# Designing a nanobody against a DUF1285 protein

The target was a DUF1285 domain-containing protein from Alphaproteobacteria.

Target sequence: MTDLLSLAADLSAARDDAPLPVERWNPERCGAMDLVIRADGTWVHEGRPIARSALVRLFSRVLRRDEGGFVLVTPAEKLEIEVEDAPFLAVDVDRTEAGYAFRTNVGDVVTAGPDHPLTVRPSEAAGTEVAYVLVRGGLEARLSRAVWFRLLEEEAQTEEDGTVFVESGGTRFVLGRTT

Starting nanobody, numbered sequentially along the chain: QVQLQESGGGLVQAGGSLRLSCAASGNLSDYAIFGWYRQAPGKERELVASIFILGLTAYADSVKGRFTISRDNAKNTVYLQMNSLKPEDTAVYYCAAILLYDDDDDDDDDVEFEYWGQGTQVTVSS

A model of the two together, with the target as the first chain:
Amino acid sequence: MTDLLSLAADLSAARDDAPLPVERWNPERCGAMDLVIRADGTWVHEGRPIARSALVRLFSRVLRRDEGGFVLVTPAEKLEIEVEDAPFLAVDVDRTEAGYAFRTNVGDVVTAGPDHPLTVRPSEAAGTEVAYVLVRGGLEARLSRAVWFRLLEEEAQTEEDGTVFVESGGTRFVLGRTT
Amino acid sequence: QVQLQESGGGLVQAGGSLRLSCAASGNLSDYAIFGWYRQAPGKERELVASIFILGLTAYADSVKGRFTISRDNAKNTVYLQMNSLKPEDTAVYYCAAILLYDDDDDDDDDVEFEYWGQGTQVTVSS
């Protein structure tokens, strides 16, 4: 589909089940865009937030992780952007039969498991350890504080050795340790 | 304020060419999407071409291969190059735009063109 208005209309219908083949696009025109994805999930263009969620979802469909950073890419152009921590924010989590399903600020839903690992690691932007879930194509969602605490308080299990974990998608994910 | 001003319309013989211009206020980087619409007498307004900030273009089937939308960031101008014109291309042509910036964070909105020029008449004689 090459119709920009059709693409925007698809996002208005809240469809997020058809990934675009961004990995295949290698346009001749390359540049940079003054766009920052903040750690809190806000998209800021030239110092101003993009408040229209439909446009944020549209841009998220053409986001790609390249060597050395992140780009927005189409068959026509590739523009380097800045991402403070992770490109997505997980804003909700639900328990399902398959495990823990995370929903992002841009409408992706993924269940933690072998294809969507949940990891905890130090974050420069946060100055502390932060949890992430892999969404697609090397793009991760940072867990919001609310999602993190819900996971820890309502779902996590603790082993005798102090290891805190959850099981999802048939896989065990370590969240941390008790003192 | 957003201001869009079309120019370049006129009378042309069938088979001829015409280039429409849309001068946009501010920087083109402030706009997510530009579109060219047309409205012929007694017909509904129709989108004929659009261009996305990341360079993607789209065209109505009736103009594919004949019309080309482009932009020139240095001139803050979007163009519609119209070749092989037909009498059925006769219409008022409008430039339209969607901004990147909006105070509305409503999650249910369609992406609709919000800003419109006054239009320029294109007449293609047989």
């Amino acid at each position: 589909m090459t119709d920009l208005l059709s693409l925007a209309a698809d996002l208005s219908a809240a469809r997020d089940d058809a990934p675009l083949p961004v990995e295949r696009w290698n346009p001749e025109r390359c540049g940079a865009m003054d766009l920052v994805i903040r750690a809190d999930g806000t998209w800021v263009h030239e110092g101003r937030p993009i408040a229209r969620s439909a446009l944020v979802r549209l841009f998220s469909r053409v986001l790609r992780r390249d060597e050395g950073g992140f780009v927005l890419v189409t068959p026509a152009e590739k523009l380097e952007i800045e991402v403070e921590d992770a490109p997505f924010l997980a804003v909700d989590v639900d328990r399902t039969e398959a495990g823990y399903a995370f929903r992002t600020n841009v409408g992706d839903v993924v269940t933690a498991g072998p294809d969507h690992p949940l990891t905890v690691r130090p974050s420069e932007a946060a100055g502390t350890e932060v949890a992430y879930v892999l969404v697609r194509g090397g793009l991760e969602a940072r867990l919001s504080r609310a999602v993190w605490f819900r996971l820890l308080e309502e779902e996590a299990q603790t082993e005798e050795d102090g290891t805190v974990f959850v099981e999802s998608g048939g896989t065990r994910f370590v969240l941390g340790r008790t003192t | 304020q957003v201001q869009l001003q079309e120019s370049g319309g006129g009378l042309v013989q069938a088979g001829g060419s015409l280039r429409l211009s849309c001068a946009a206020s501010g920087n083109l980087s402030d706009y997510a999407i530009f579109g060219w619409y047309r409205q012929a007498p007694g017909k509904e307004r129709e989108l004929v071409a659009s261009i996305f900030i990341l360079g993607l273009t789209a065209y109505a089937d009736s103009v594919k291969g004949r019309f080309t939308i482009s932009r020139d960031n240095a001139k803050n101008t979007v163009y519609l190059q119209m070749n092989s014109l037909k009498p059925e291309d006769t219409a008022v042509y409008y430039c339209a735009a969607i901004l990147l910036y909006d105070d509305d964070d409503d999650d249910d909105d369609d992406v609709e063109f919000e800003y419109w020029g006054q239009g320029t008449q294109v007449t293609v004689s047989s």

All structures and effects on binding described here were computational predictions, not measurements.

## 1. L54→K and L99→W

In the binder's CDR2, L54 lay against target L72, T74 and L79, with a backbone hydrogen bond to T74. In CDR3, L99 only grazed target R52 and L55. The predicted outcome of L54→K and L99→W was essentially no change in target engagement.

K54 kept only target L79, while W99 made a backbone hydrogen bond to target R52 and binder L100 reached target I50. Gains and losses may have cancelled.

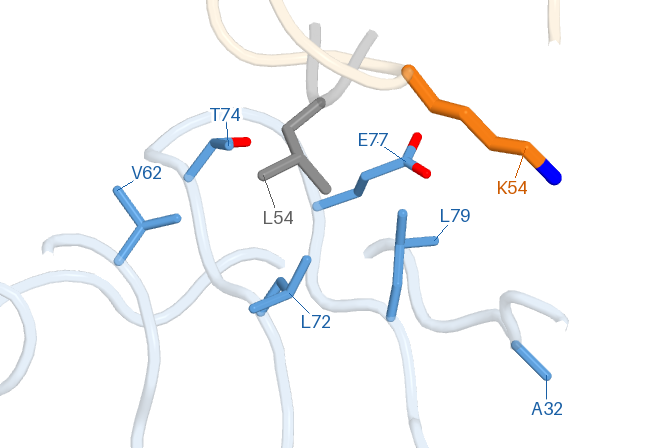
L54→K near target L72, T74 and L79, with the old side chain gray, the new one orange and target residues blue. The close-ups each come from a single predicted structure, whose polar contacts are dashed; the text goes by what most predictions agree on, which may be fewer bonds.

## 2. L56→Y and L99→T

Binder L56, in CDR2, touched target L4 and T74, while L99 sat at the edge of the interface. The L56→Y, L99→T mutant was predicted to be a better binder than the starting nanobody, and became the working design.

Y56 rested on target T74 and P75, and binder F52 also reached T74. T99 remained peripheral. The broad tyrosine ring may have covered this surface better, although neither substitution was tested alone.

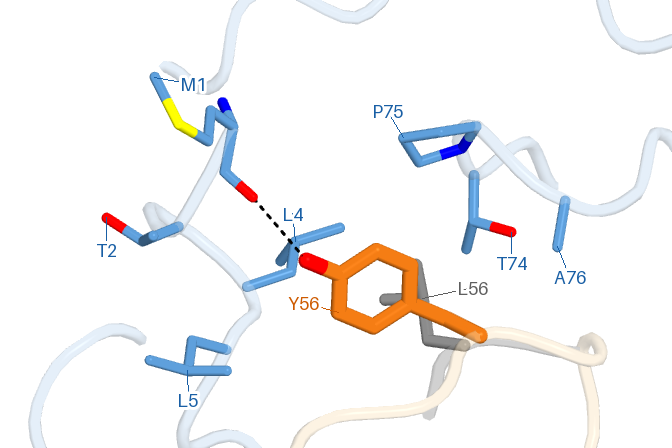
L56→Y near target L4, T74 and P75.

## 3. G55→Y and D104→P

Binder G55 (CDR2) brushed target A76 and E77, and D104 (CDR3) brushed target A51, R52 and S53. With G55→Y and D104→P, predicted affinity stayed about level with the working design.

Y55 met target R29 and E77, making a backbone hydrogen bond to E77, while P104 had no lasting contact. However, binder L54 lost target L72 and its hydrogen bond to T74, and framework R71 lost its salt bridge to target E77. The added ring apparently traded old contacts for new ones.

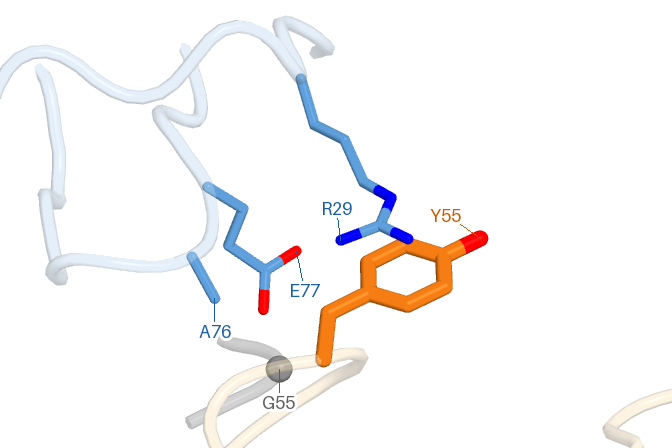
G55→Y near target R29, A76 and E77.

## 4. D30→L, F52→P, D107→Y and D108→Y

Binder D30 (CDR1) sat near the like charge of target E46, and F52 (CDR2) lay against target L7, L58, F59 and T74. In CDR3, D107 had no regular partner and D108 skimmed target R57. Together, D30→L, F52→P, D107→Y and D108→Y greatly weakened the predicted interaction.

No reliable binding arrangement emerged. F52→P was the leading suspect, since proline removes the aromatic ring and constrains the backbone, but the other substitutions could have contributed.

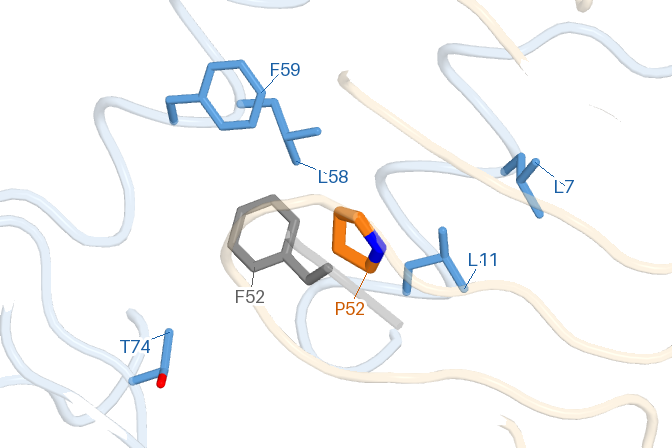
F52→P near target L7, L58, F59 and T74.

## 5. L54→P and V111→L

Binder L54 still held target L72, T74 and L79, and V111 (CDR3) touched target R52. Against the working design, L54→P with V111→L kept predicted affinity near baseline.

P54 added target V73 and E77 and preserved the backbone hydrogen bond to T74. L111 extended to target L4, A54 and L55. The binder also shifted, separating its S29 from target E46 and its F52 from target L7 and T74, which may have offset the extra packing.

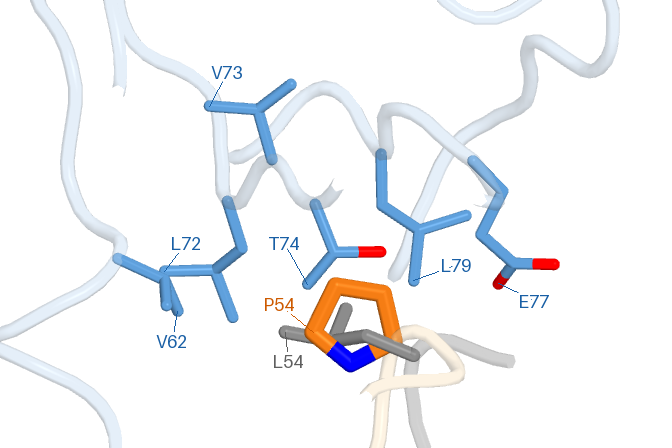
L54→P near target L72, V73, T74, E77 and L79.

## 6. S29→T and E114→I

Binder S29 (CDR1) hydrogen-bonded to target E46, and E114 (CDR3) formed a salt bridge with target R52. The computed result of S29→T and E114→I was little change in binding.

Both polar links disappeared. The binder repositioned, bringing its I114, Y37, L47 and I98 against target L4. Burial of that leucine plausibly compensated.

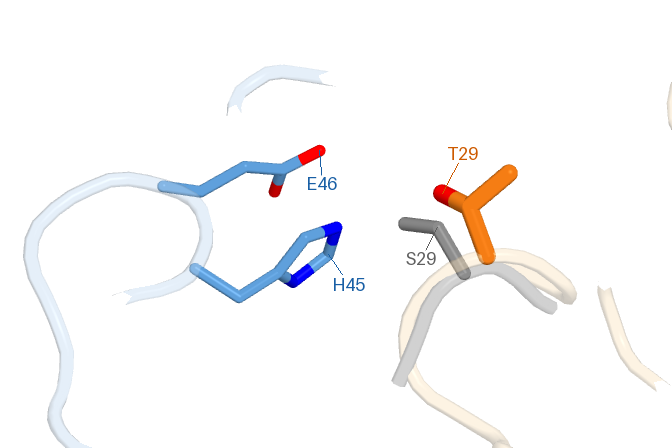
S29→T near target H45 and E46.

## 7. D30→S and V111→L

Binder D30 still faced the negative charge of target E46, and V111 touched target R52. The mutant combining D30→S and V111→L was modelled as a better binder and became the working design.

S30 made no persistent contact, while L111 settled against target L4, A54 and L55, a nonpolar helical patch suited to leucine. Since V111→L had brought no net gain in mutant 5, relief of charge repulsion may have mattered, alone or together with this packing.

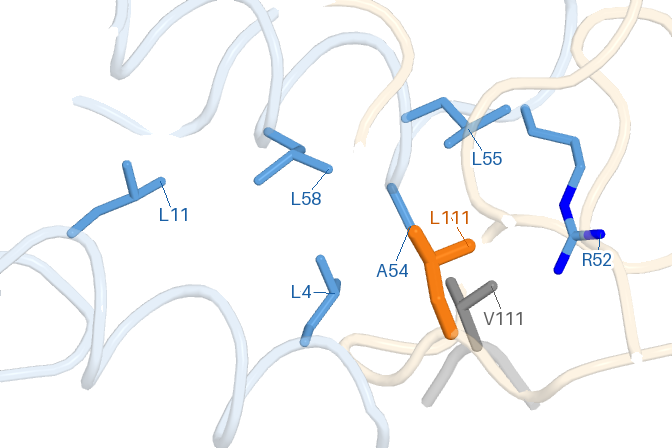
V111→L near target L4, R52, A54 and L55.

## 8. L100→F and Y101→W

In the binder's CDR3, L100 contacted target H45 and F59. Y101 lay against target H45 and R48 and hydrogen-bonded to H45, including its backbone. After L100→F and Y101→W, expected affinity remained roughly that of the working design.

F100 spread across target M33, H45, I50, L55 and F59, but W101 retained only R48. Better hydrophobic filling may have been balanced by the loss of the tyrosine's contacts with H45.

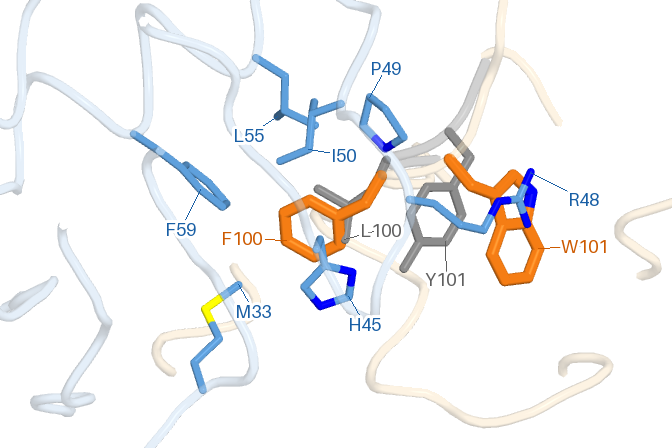
L100→F and Y101→W near target M33, H45, R48, I50 and F59.

## 9. Y56→R and D102→Y

In the working design, binder Y56 covered target L7, D10, L11, T74 and P75 and hydrogen-bonded to the D10 backbone. D102 (CDR3) only brushed target R52. The pair Y56→R and D102→Y sharply weakened the modelled interaction.

R56 formed a salt bridge with target D10 but left L7 and L11, while Y102 remained marginal. An exposed ion pair was probably a poor exchange for a ring covering two leucines, though D102→Y could not be excluded as a cause.

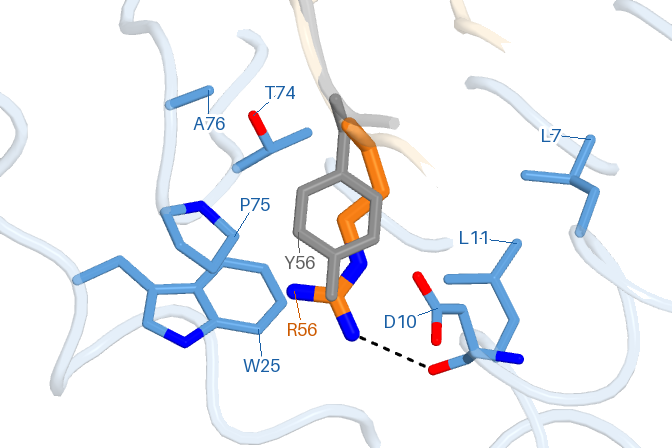
Y56→R near target L7, D10, L11, T74 and P75.

## 10. F52→S, D103→L, D107→N and L111→A

Binder F52 contacted target L7, L58, F59 and T74, and L111 contacted target L4, A54 and L55. In CDR3, D103 grazed target A51 and D107 had no stable partner. Relative to the working design, F52→S, D103→L, D107→N and L111→A lowered predicted affinity severely.

The complex could not be modelled with confidence. Shortening two hydrophobic side chains at once probably removed too much packing against the target's helices.

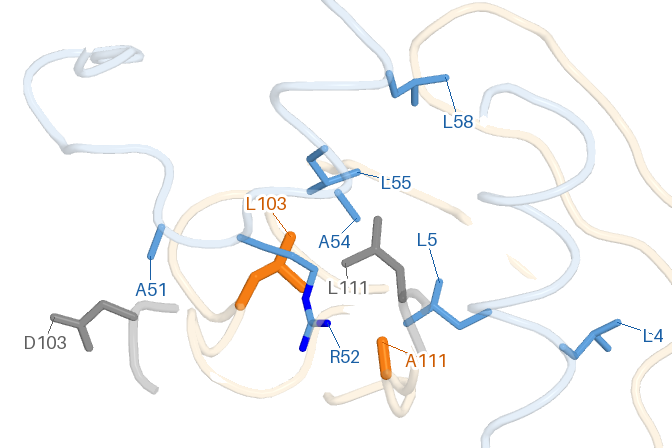
L111→A and D103→L near target L4, A51, A54 and L55.

## 11. L54→Y, D106→R, D110→H and F113→Y

Binder L54 lay on target L72, T74 and L79. In CDR3, D106 skimmed target S53, D110 had no consistent contact, and F113 touched target D3. The predicted effect of L54→Y, D106→R, D110→H and F113→Y on engagement was negligible.

The binder shifted, placing Y54 against target F59, V62, L72 and T74, and Y113 against target L11. R106 and H110 made little or no contact. Hydrogen bonds from binder position 54 to target T74 and from binder Y56 to target D10 were lost, perhaps cancelling the new packing.

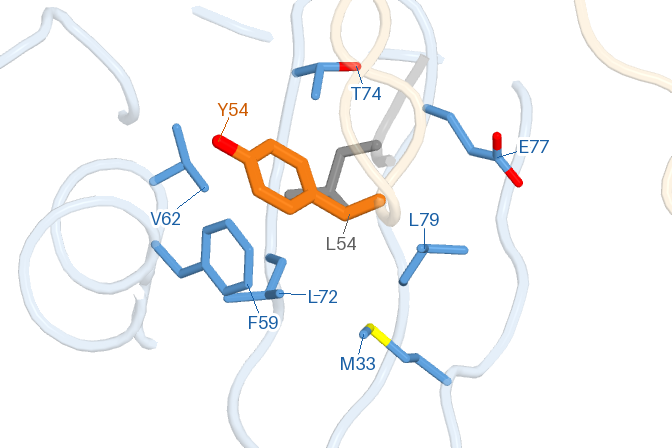
L54→Y near target F59, V62, L72 and T74.

## 12. F52→S, D103→N, D110→N and L111→F

Binder F52 and L111 rested on the target's helices, beside target L58 and L55 respectively, while D103 and D110 were peripheral. The mutant carrying F52→S, D103→N, D110→N and L111→F was predicted to bind far worse than the working design.

In a shifted complex, S52 and N103 had no dependable contacts, N110 touched target S12, and F111 met target L11, A54 and L55. Binder L54 also lost target T74. Keeping a large side chain at 111 did not rescue the design, again implicating the loss of F52.

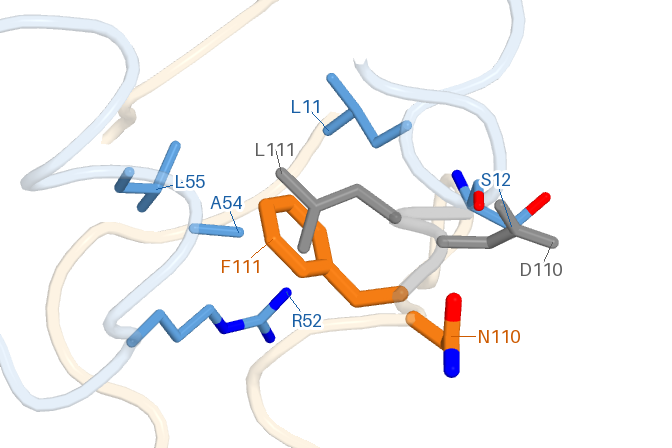
L111→F and D110→N near target L11, S12, A54 and L55, with the old binder laid onto the new pose.

## 13. L100→K and D106→G

Binder L100 touched target H45 and F59, whereas D106 made only glancing contact with target S53. With L100→K and D106→G, computed affinity sank far below that of the working design.

K100 kept target H45 but lost F59, and G106 had no steady partner. Binder S29 lost its hydrogen bond to target E46, and binder L54 its bond to target T74. A charge probably suited the hydrophobic site at 100 poorly, although glycine might also have loosened the loop.

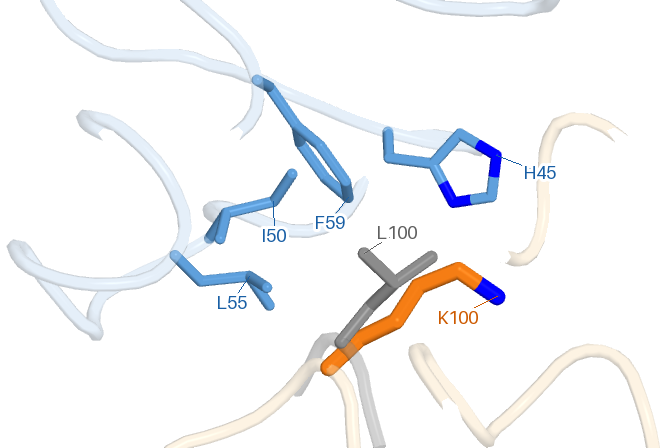
L100→K near target H45, I50, L55 and F59.

## 14. L54→P, L100→F, Y101→S and D102→S

Binder L54 contacted target L72, T74 and L79, and L100 contacted target H45 and F59. Y101 engaged target H45 and R48, while D102 brushed target R52. Jointly, L54→P, L100→F, Y101→S and D102→S strengthened the predicted interaction, and this mutant became the working design.

P54 fitted along target L72, V73, T74, E77 and L79, retaining the backbone hydrogen bond, and F100 covered target M33, H45, I50 and F59. Both serines made little or no contact, but binder A32 and I33 reached target F59 and L55 respectively. P54 and F100 had each appeared in mutants without a net gain, so the benefit may have required their combination or the smaller neighbours.

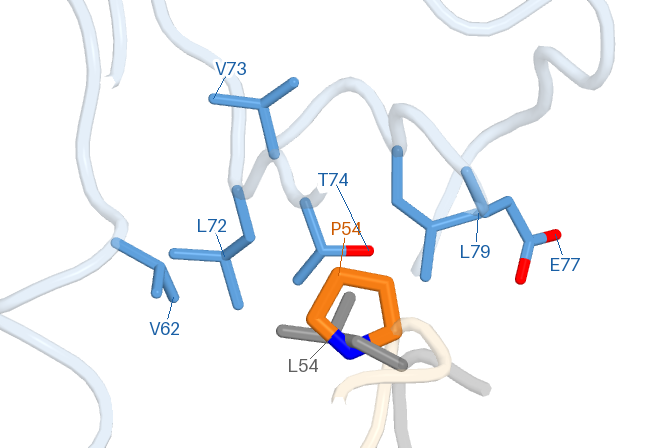
L54→P near target V62, L72, V73, T74, E77 and L79.

## 15. I53→S and E114→D

Binder I53 (CDR2) lay against target M33, F59 and L79, and E114 paired with target R52. With the working design as baseline, I53→S and E114→D left expected affinity about the same.

D114 preserved the salt bridge, while S53 scarcely reached the isoleucine's former partners. The contacts did not explain why this lost packing cost so little.

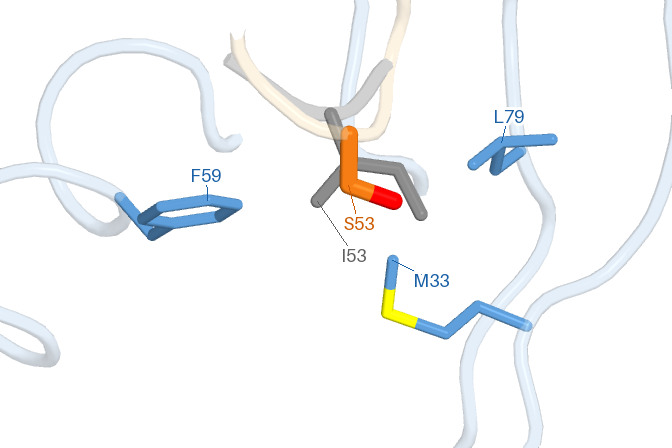
I53→S near target M33, F59 and L79.

## The final design and the target's preferences

Mutant 14 was the best design overall, predicted to bind far better than the starting nanobody and with a confidently modelled interface. It carried D30→S, L54→P, L56→Y, L99→T, L100→F, Y101→S, D102→S and V111→L.

Final sequence: QVQLQESGGGLVQAGGSLRLSCAASGNLSSYAIFGWYRQAPGKERELVASIFIPGYTAYADSVKGRFTISRDNAKNTVYLQMNSLKPEDTAVYYCAAITFSSDDDDDDDDLEFEYWGQGTQVTVSS

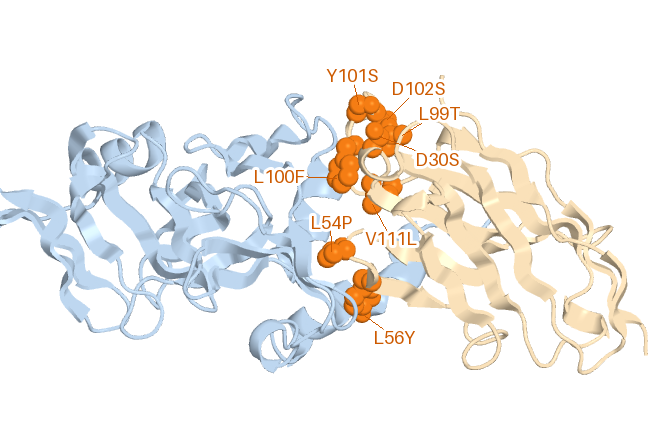
The final complex, with the target pale blue, the binder pale orange and side chains that differ from the start as orange spheres.

The predictions favored a largely hydrophobic binder surface, chiefly phenylalanine at 52 against target L4, L11, L58 and F59, and phenylalanine or leucine at 100 against target H45 and F59. Binder Y56 covered target L11 and T74, and binder L111 covered target L4, A54 and L55. Position 54 tolerated varied side chains, with proline giving broad contact along target L72 to L79.

Polar contacts appeared more negotiable. The final design paired binder S29 with target H45 and E46, D109 with target R57, and E114 with target R52. The best design had small, uncharged serines at binder positions 30, 101 and 102, the first removing a like charge near target E46.

The predictions argued against removing the ring at binder position 52 or placing a positive charge at 56 or 100, although each was tested only alongside other substitutions.